# A helical minibinder against a bacterial helix-turn-helix regulator

The starting design was a 63-residue minibinder that lay with two helices against a bacterial helix-turn-helix transcriptional regulator.

Target sequence: MYTPKSNQSKLAQADAPTQLIGVAQTMRIIGGKWKMVILAQLREEPRRFSSLQRAVPGITQRMLTLQLRELEADGLVVRTVYRQVPPRVDYALTPLGQSLLPVLNEMQWWGDAYATRAGRGKRTPQ

Starting binder sequence: GKTKAERYREALAEYRQNLRDISRLILQKIEAGESDEDVKEAAQDDLNSALIVFLTDVEEILQ

In silico complex, binder last:
């Protein structure tokens, strides 16, 4: 169990701007409520658009389109276009996108633990 | 080589053909008794994919 009392002042003392630059950069790239969840849904296999939309509750088609374009632009997701009849498009993690999975795993664990402490029965962990 | 206008016309013709093919497949799925949800999802994927192909072609033509 991670406790919040342990991570505060030491980072602020030593090279604080440098140590925080990495966290800030990460949040610039995967911040917001959609990108992290989209990346997680691509963990095991490539997915088509409708499969991703179904796996990310509440996302609209427009928003998923935007998020995927931004993830592709940042090199985390690759789009594969098959020019068949009808055409097919799959989305997958790049090697760089795959390198984020340990970070996403820790975020998932922390979020699930937080929801359990809230005691409202809002979610069950997967 | 082909002009930008010629390449655009070809991309548009391919897009139109993809839409005709998708329309035919939708009808086939309905006649085969596939569930409404399955037909809707397939149509969404096929239409989205066709649009992506077309926009990718246009972006390549126009830089």

The binder's first helix ran along a target loop, with E14 pairing with the target's R83, and N18, D21 and L25 resting on the loop's V85, P86 and P87. The second helix crossed the target's R48, F49, S50 and R54 and reached the strands bearing R79 and V89. All structures and binding effects described here were predicted by computation, and none was measured.

## Q44M

Binder Q44, on the second helix, hydrogen-bonded to the target's Q53. Relative to the starting design, Q44M made a binder predicted to be equivalent. Methionine lay against the target's F49, S50 and Q61, perhaps making up in packing for the lost bond. The edit was not kept.

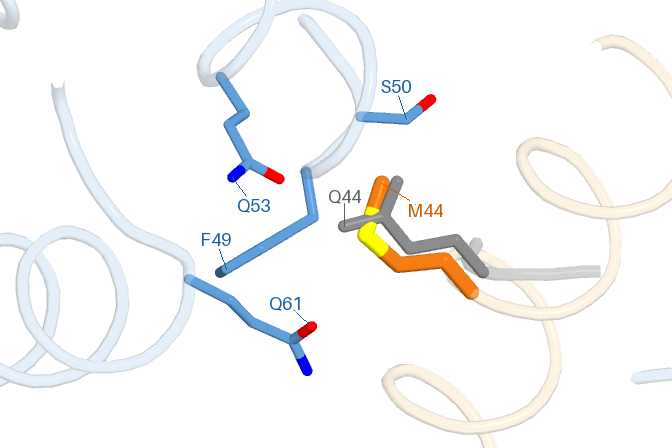
Q44M near target F49, S50, Q53 and Q61, with the old side chain gray, the new one orange and target residues blue. Each close-up shows one of several predicted models, with close polar atoms joined by dashes; only those that persist from model to model count as bonds in the text.

## D21N

On the first helix, binder D21 rested on the target's V85. The D21N mutant was predicted to bind about equally well. Asparagine kept the contact, which presumably had little use for a charge, and D21 stayed.

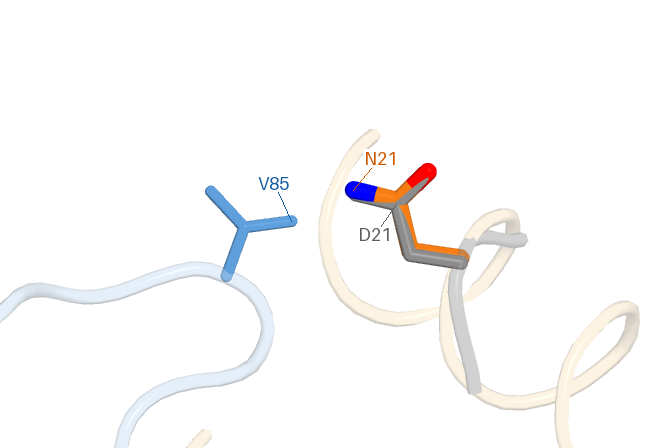
D21N beside target V85.

## S49L

Binder S49, midway along the second helix, sat against the target's P87, R88 and V89 and hydrogen-bonded to the V89 backbone. With S49L, the binder was predicted to hold the target far less firmly. No reliable bound arrangement emerged, so the cause is uncertain, but a bulkier side chain unable to hydrogen-bond probably fitted this close, polar site badly. The edit was discarded.

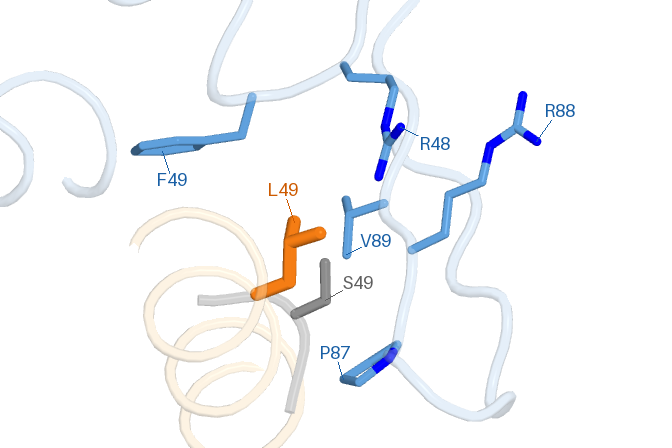
S49L with target R48, F49, P87, R88 and V89.

## I52Q

One turn further on, binder I52 leaned on the target's R79 and V89. As a result of I52Q, predicted affinity rose. Glutamine packed against the target's F49 and V89 and hydrogen-bonded to its Y91, suggesting that the site suited a polar tip on a nonpolar stem. Binder D45 gained a salt bridge to target R54, and binder T56 a hydrogen bond to target R79, though Q44 and D45 gave up some other contacts. This mutant became the working design.

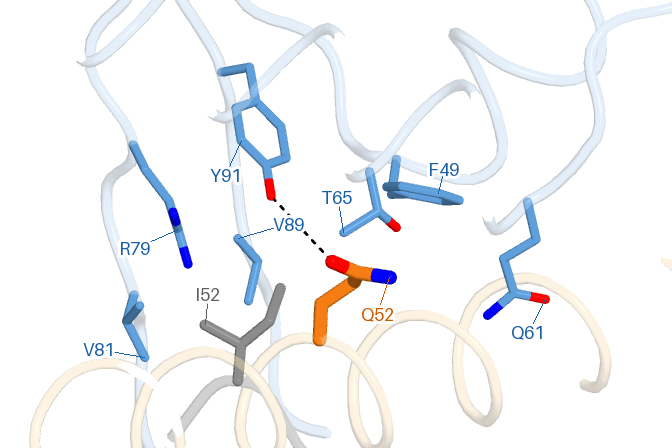
I52Q among target F49, R79, V89 and Y91.

## S49D

In the working design, binder S49 only grazed the target's R48, P87, R88 and V89. For this binder, S49D was neutral in the predictions. Aspartate formed a salt bridge with target R48, packed against R88 and hydrogen-bonded to the V89 backbone. The cost of stripping water from a carboxylate may have offset these bonds. Serine remained.

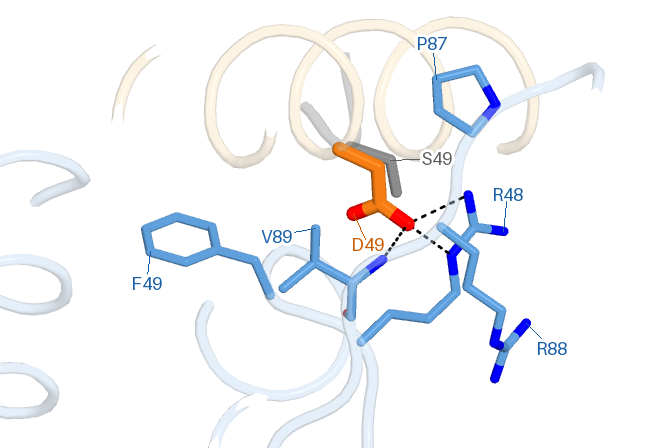
S49D with target R48, R88 and V89.

## N48S

Binder N48, on the second helix, made only glancing contact with the target's S50 and Q61. N48S strengthened predicted binding. Serine merely brushed the target's F49 and S50, while binder Q52 gained a hydrogen bond to target R69. The smaller side chain may have let the helix settle more comfortably, since its own contacts explained little. The edit joined the working design.

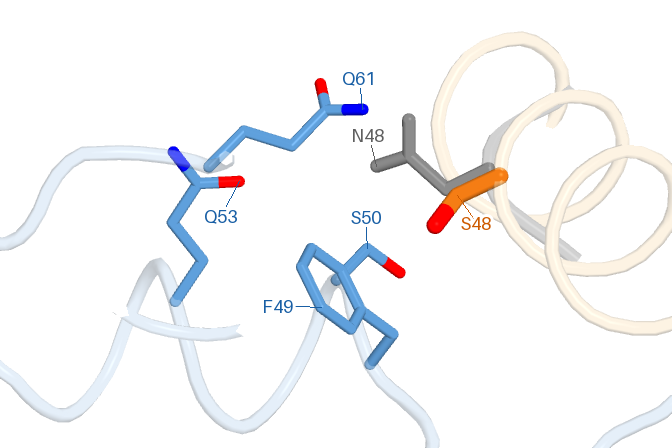
N48S near target F49, S50 and Q61.

## D46W and S49D

These edits lay a turn apart on the second helix, where binder D46 touched the target's P86 and binder S49 touched its R88. Relative to the working design, the pair made a better binder in the predictions. W46 packed on P86, and D49 paired with target R48 and bonded to the V89 backbone. A few contacts lapsed, including the bond from binder Q52 to target R69.

Aromatic rings pack well on proline, and removing D46 may have eased repulsion with the incoming D49. Yet D46W was never tried alone, and S49D had been neutral on an earlier background, so the credit belonged to the pair. Both edits were carried forward.

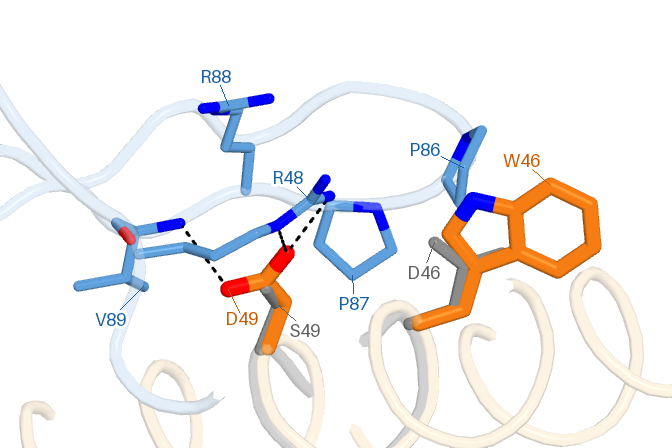
D46W and S49D with target R48, P86, R88 and V89.

## Q52A and E59K

Binder Q52 lay on the target's F49 and V89 and bonded to Y91, while binder E59, near the end of the second helix, formed salt bridges with the target's R69 and R79. The double mutant was predicted to bind worse. Alanine scarcely reached target R79 and V89, lysine found no lasting partner, and binder T56 lost its packing. Either the truncation or the positive charge near arginines could have been responsible. Neither edit was kept.

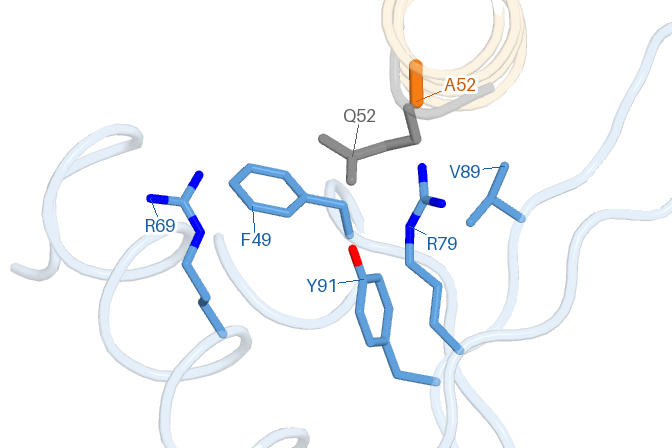
Q52A with target F49, R79, V89 and Y91.

## L51Y

Binder L51, on the second helix, just skimmed the target's Q61. With L51Y, the modelled binder held the target about as firmly. Tyrosine was no more engaged than leucine, suggesting a position at the fringe of the interface. L51 stayed.

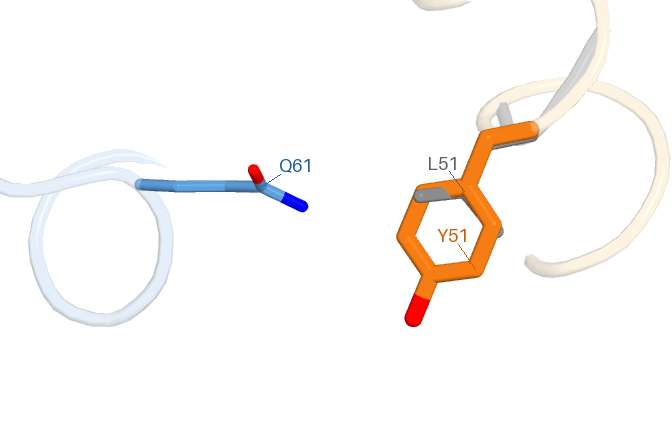
L51Y near target Q61.

## D49E

Binder D49 paired with the target's R48, packed against R88 and bonded to the V89 backbone. As a result of D49E, predicted affinity fell. Glutamate reached further, adding hydrogen bonds to the target's F49 backbone and to S50, but the salt bridge disappeared. So did the bonds from binder D45 to target S50 and from binder Q52 to target Y91. The extra methylene apparently won new contacts at the expense of better ones, and aspartate was retained.

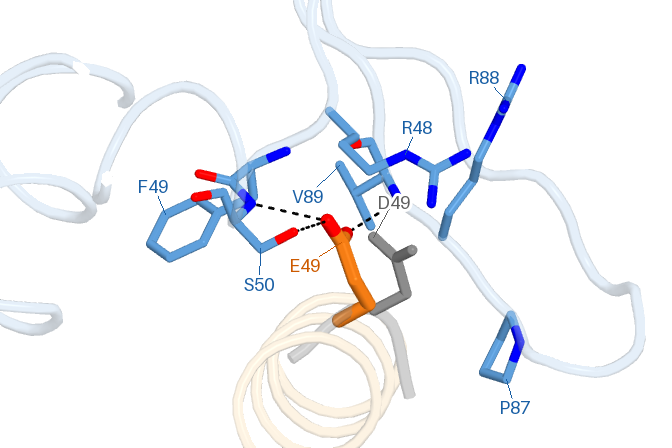
D49E with target R48, F49, S50, R88 and V89.

## N18E and S48R

Binder N18, on the first helix, rested on the target's P87, and binder S48 lightly touched its F49 and S50. For this binder, N18E with S48R greatly hindered predicted binding. Glutamate still met P87, and the new arginine packed on target S50 and bonded to Q53. However, binder D49 and T56 lost packing against target R48 and V81, respectively. A long cation may have been awkward on this arginine-rich face, but its effect could not be separated from that of N18E. Both edits were dropped.

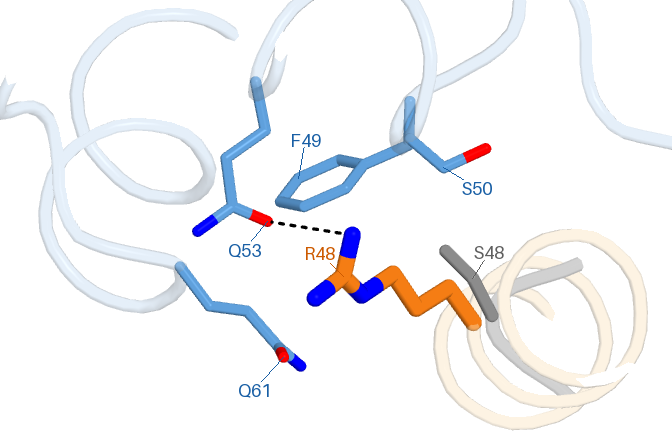
S48R near target F49, S50 and Q53.

## N18V

The same binder N18, lying on the target's P87, was next changed alone. N18V weakened predicted binding. Valine kept the proline contact, but on the other helix binder D49 lost its bond to the target's V89 backbone. A β-branched residue, poorly suited to helices, may have shifted the fit, although the contacts did not establish this. N18 was retained.

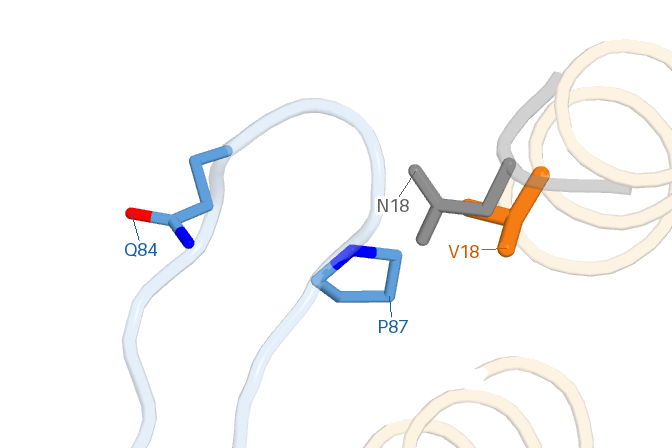
N18V beside target Q84 and P87.

## S48N and T56F

Binder S48 brushed the target's F49 and S50, while binder T56, two turns along, packed on its R79 and V81 and hydrogen-bonded to R79. Relative to the working design, S48N with T56F made a far poorer predicted binder. Asparagine remained loosely engaged, phenylalanine kept the packing without the bond, and binder D49 lost its hold on the target's V89 backbone. Undoing N48S probably contributed, leaving the share of T56F unknown. Neither edit was kept.

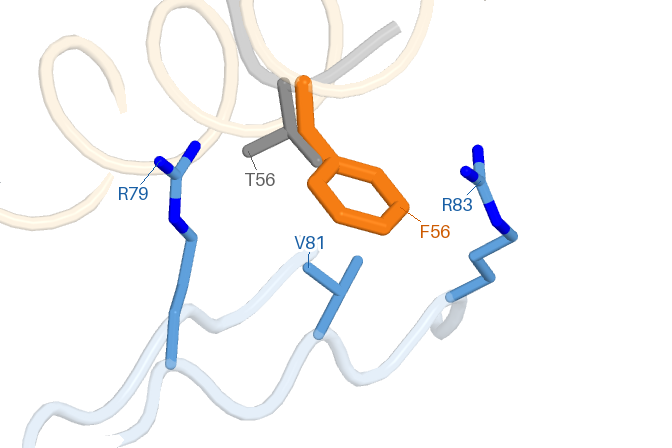
T56F with target R79, V81 and R83.

## A50M

Binder A50, on the second helix, lay at the edge of the target's P87. The A50M mutant was expected to bind about equally well. Methionine made similarly faint contact, so its added length apparently found nothing to fill. Alanine stayed.

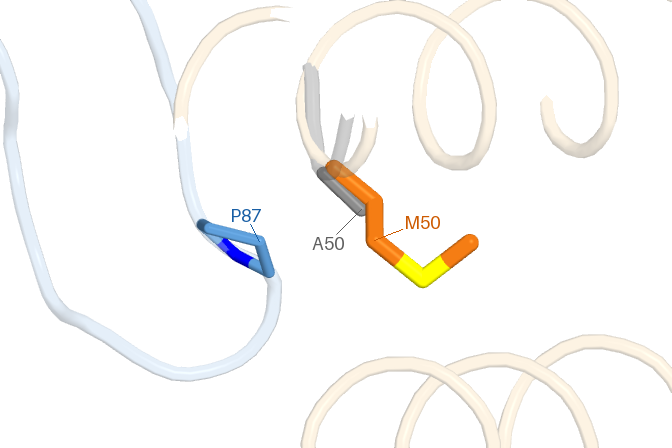
A50M near target P87.

## E41D

Early in the second helix, binder E41 formed a salt bridge with the target's R54. With E41D, the binder was predicted to hold the target just as firmly. The shorter aspartate made no persistent contact, implying that the bridge was worth little. The edit was not adopted.

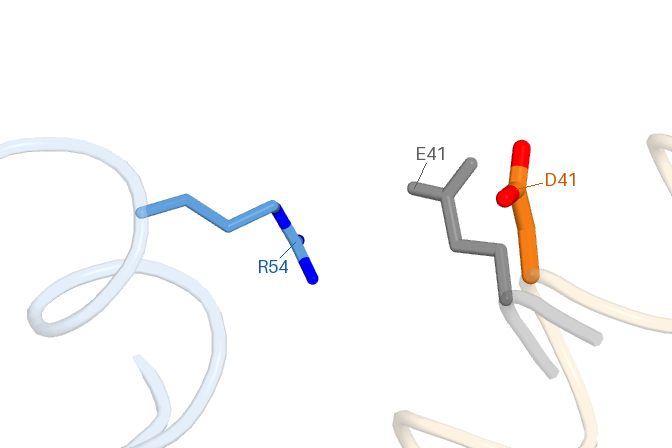
E41D near target R54.

## E41Q

This edit kept the length of binder E41 but removed the charge that paired with target R54. As a result of E41Q, predicted affinity was neither gained nor lost. Glutamine only grazed R54, again suggesting a dispensable bridge, perhaps because binder D45 also engaged that arginine. E41 remained.

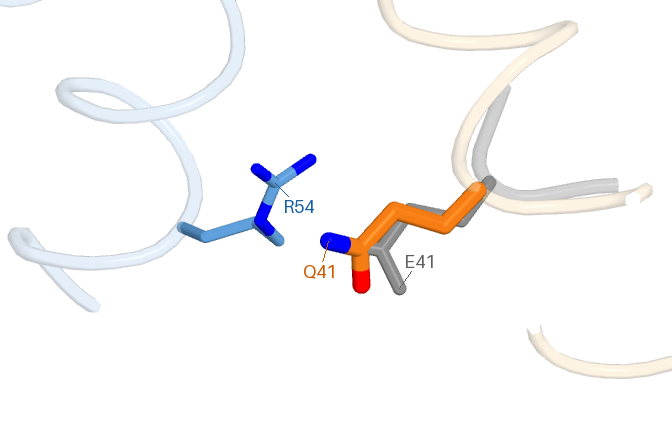
E41Q near target R54.

## D45W

Binder D45, a turn further along, formed salt bridges with the target's R48 and R54 and a hydrogen bond to its S50. For this binder, D45W hindered predicted binding. Tryptophan packed against target R48 and S51 but replaced none of those bonds, and binder D49 lost its bond to the target's V89 backbone. This basic patch apparently needed a carboxylate more than a broad ring, and D45 was retained.

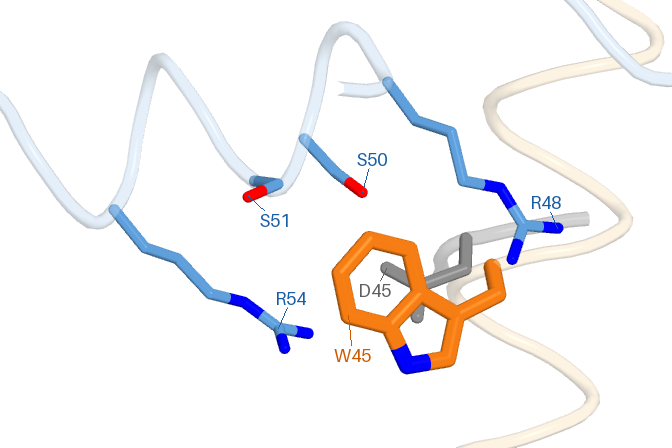
D45W with target R48, S50, S51 and R54.

## The final design

The best design carried I52Q, N48S, D46W and S49D. It was predicted to bind far better than the starting design, with a confidently modelled interface.

Final binder sequence: GKTKAERYREALAEYRQNLRDISRLILQKIEAGESDEDVKEAAQDWLSDALQVFLTDVEEILQ

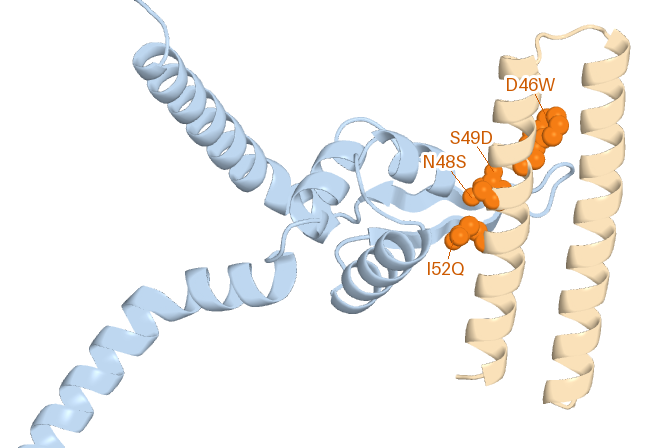
The final complex, with the target pale blue, the binder pale orange and side chains that differ from the start as orange spheres.

## What the target asked of a binder

The predictions favored a second helix that met the target's arginines with well-placed polar groups. Binder D45 and D49 supplied short carboxylates to target R48, with D45 also reaching R54 and D49 the V89 backbone. Glutamine suited binder position 52, where it packed on target F49 and V89 and bonded to Y91. A small serine was preferred at binder position 48, and tryptophan at 46, against target P86, was favored in combination with D49. Binder T56 and E59 engaged the target's R79, though neither was tested alone.

The predictions argued against leucine or glutamate at binder position 49, tryptophan at 45 and valine at 18. Arginine at 48, phenylalanine at 56, lysine at 59, alanine at 52 and glutamate at 18 were suspect only as members of unfavorable pairs. Binder positions 21, 41, 44, 50 and 51 tolerated the substitutions tried, without predicted gain.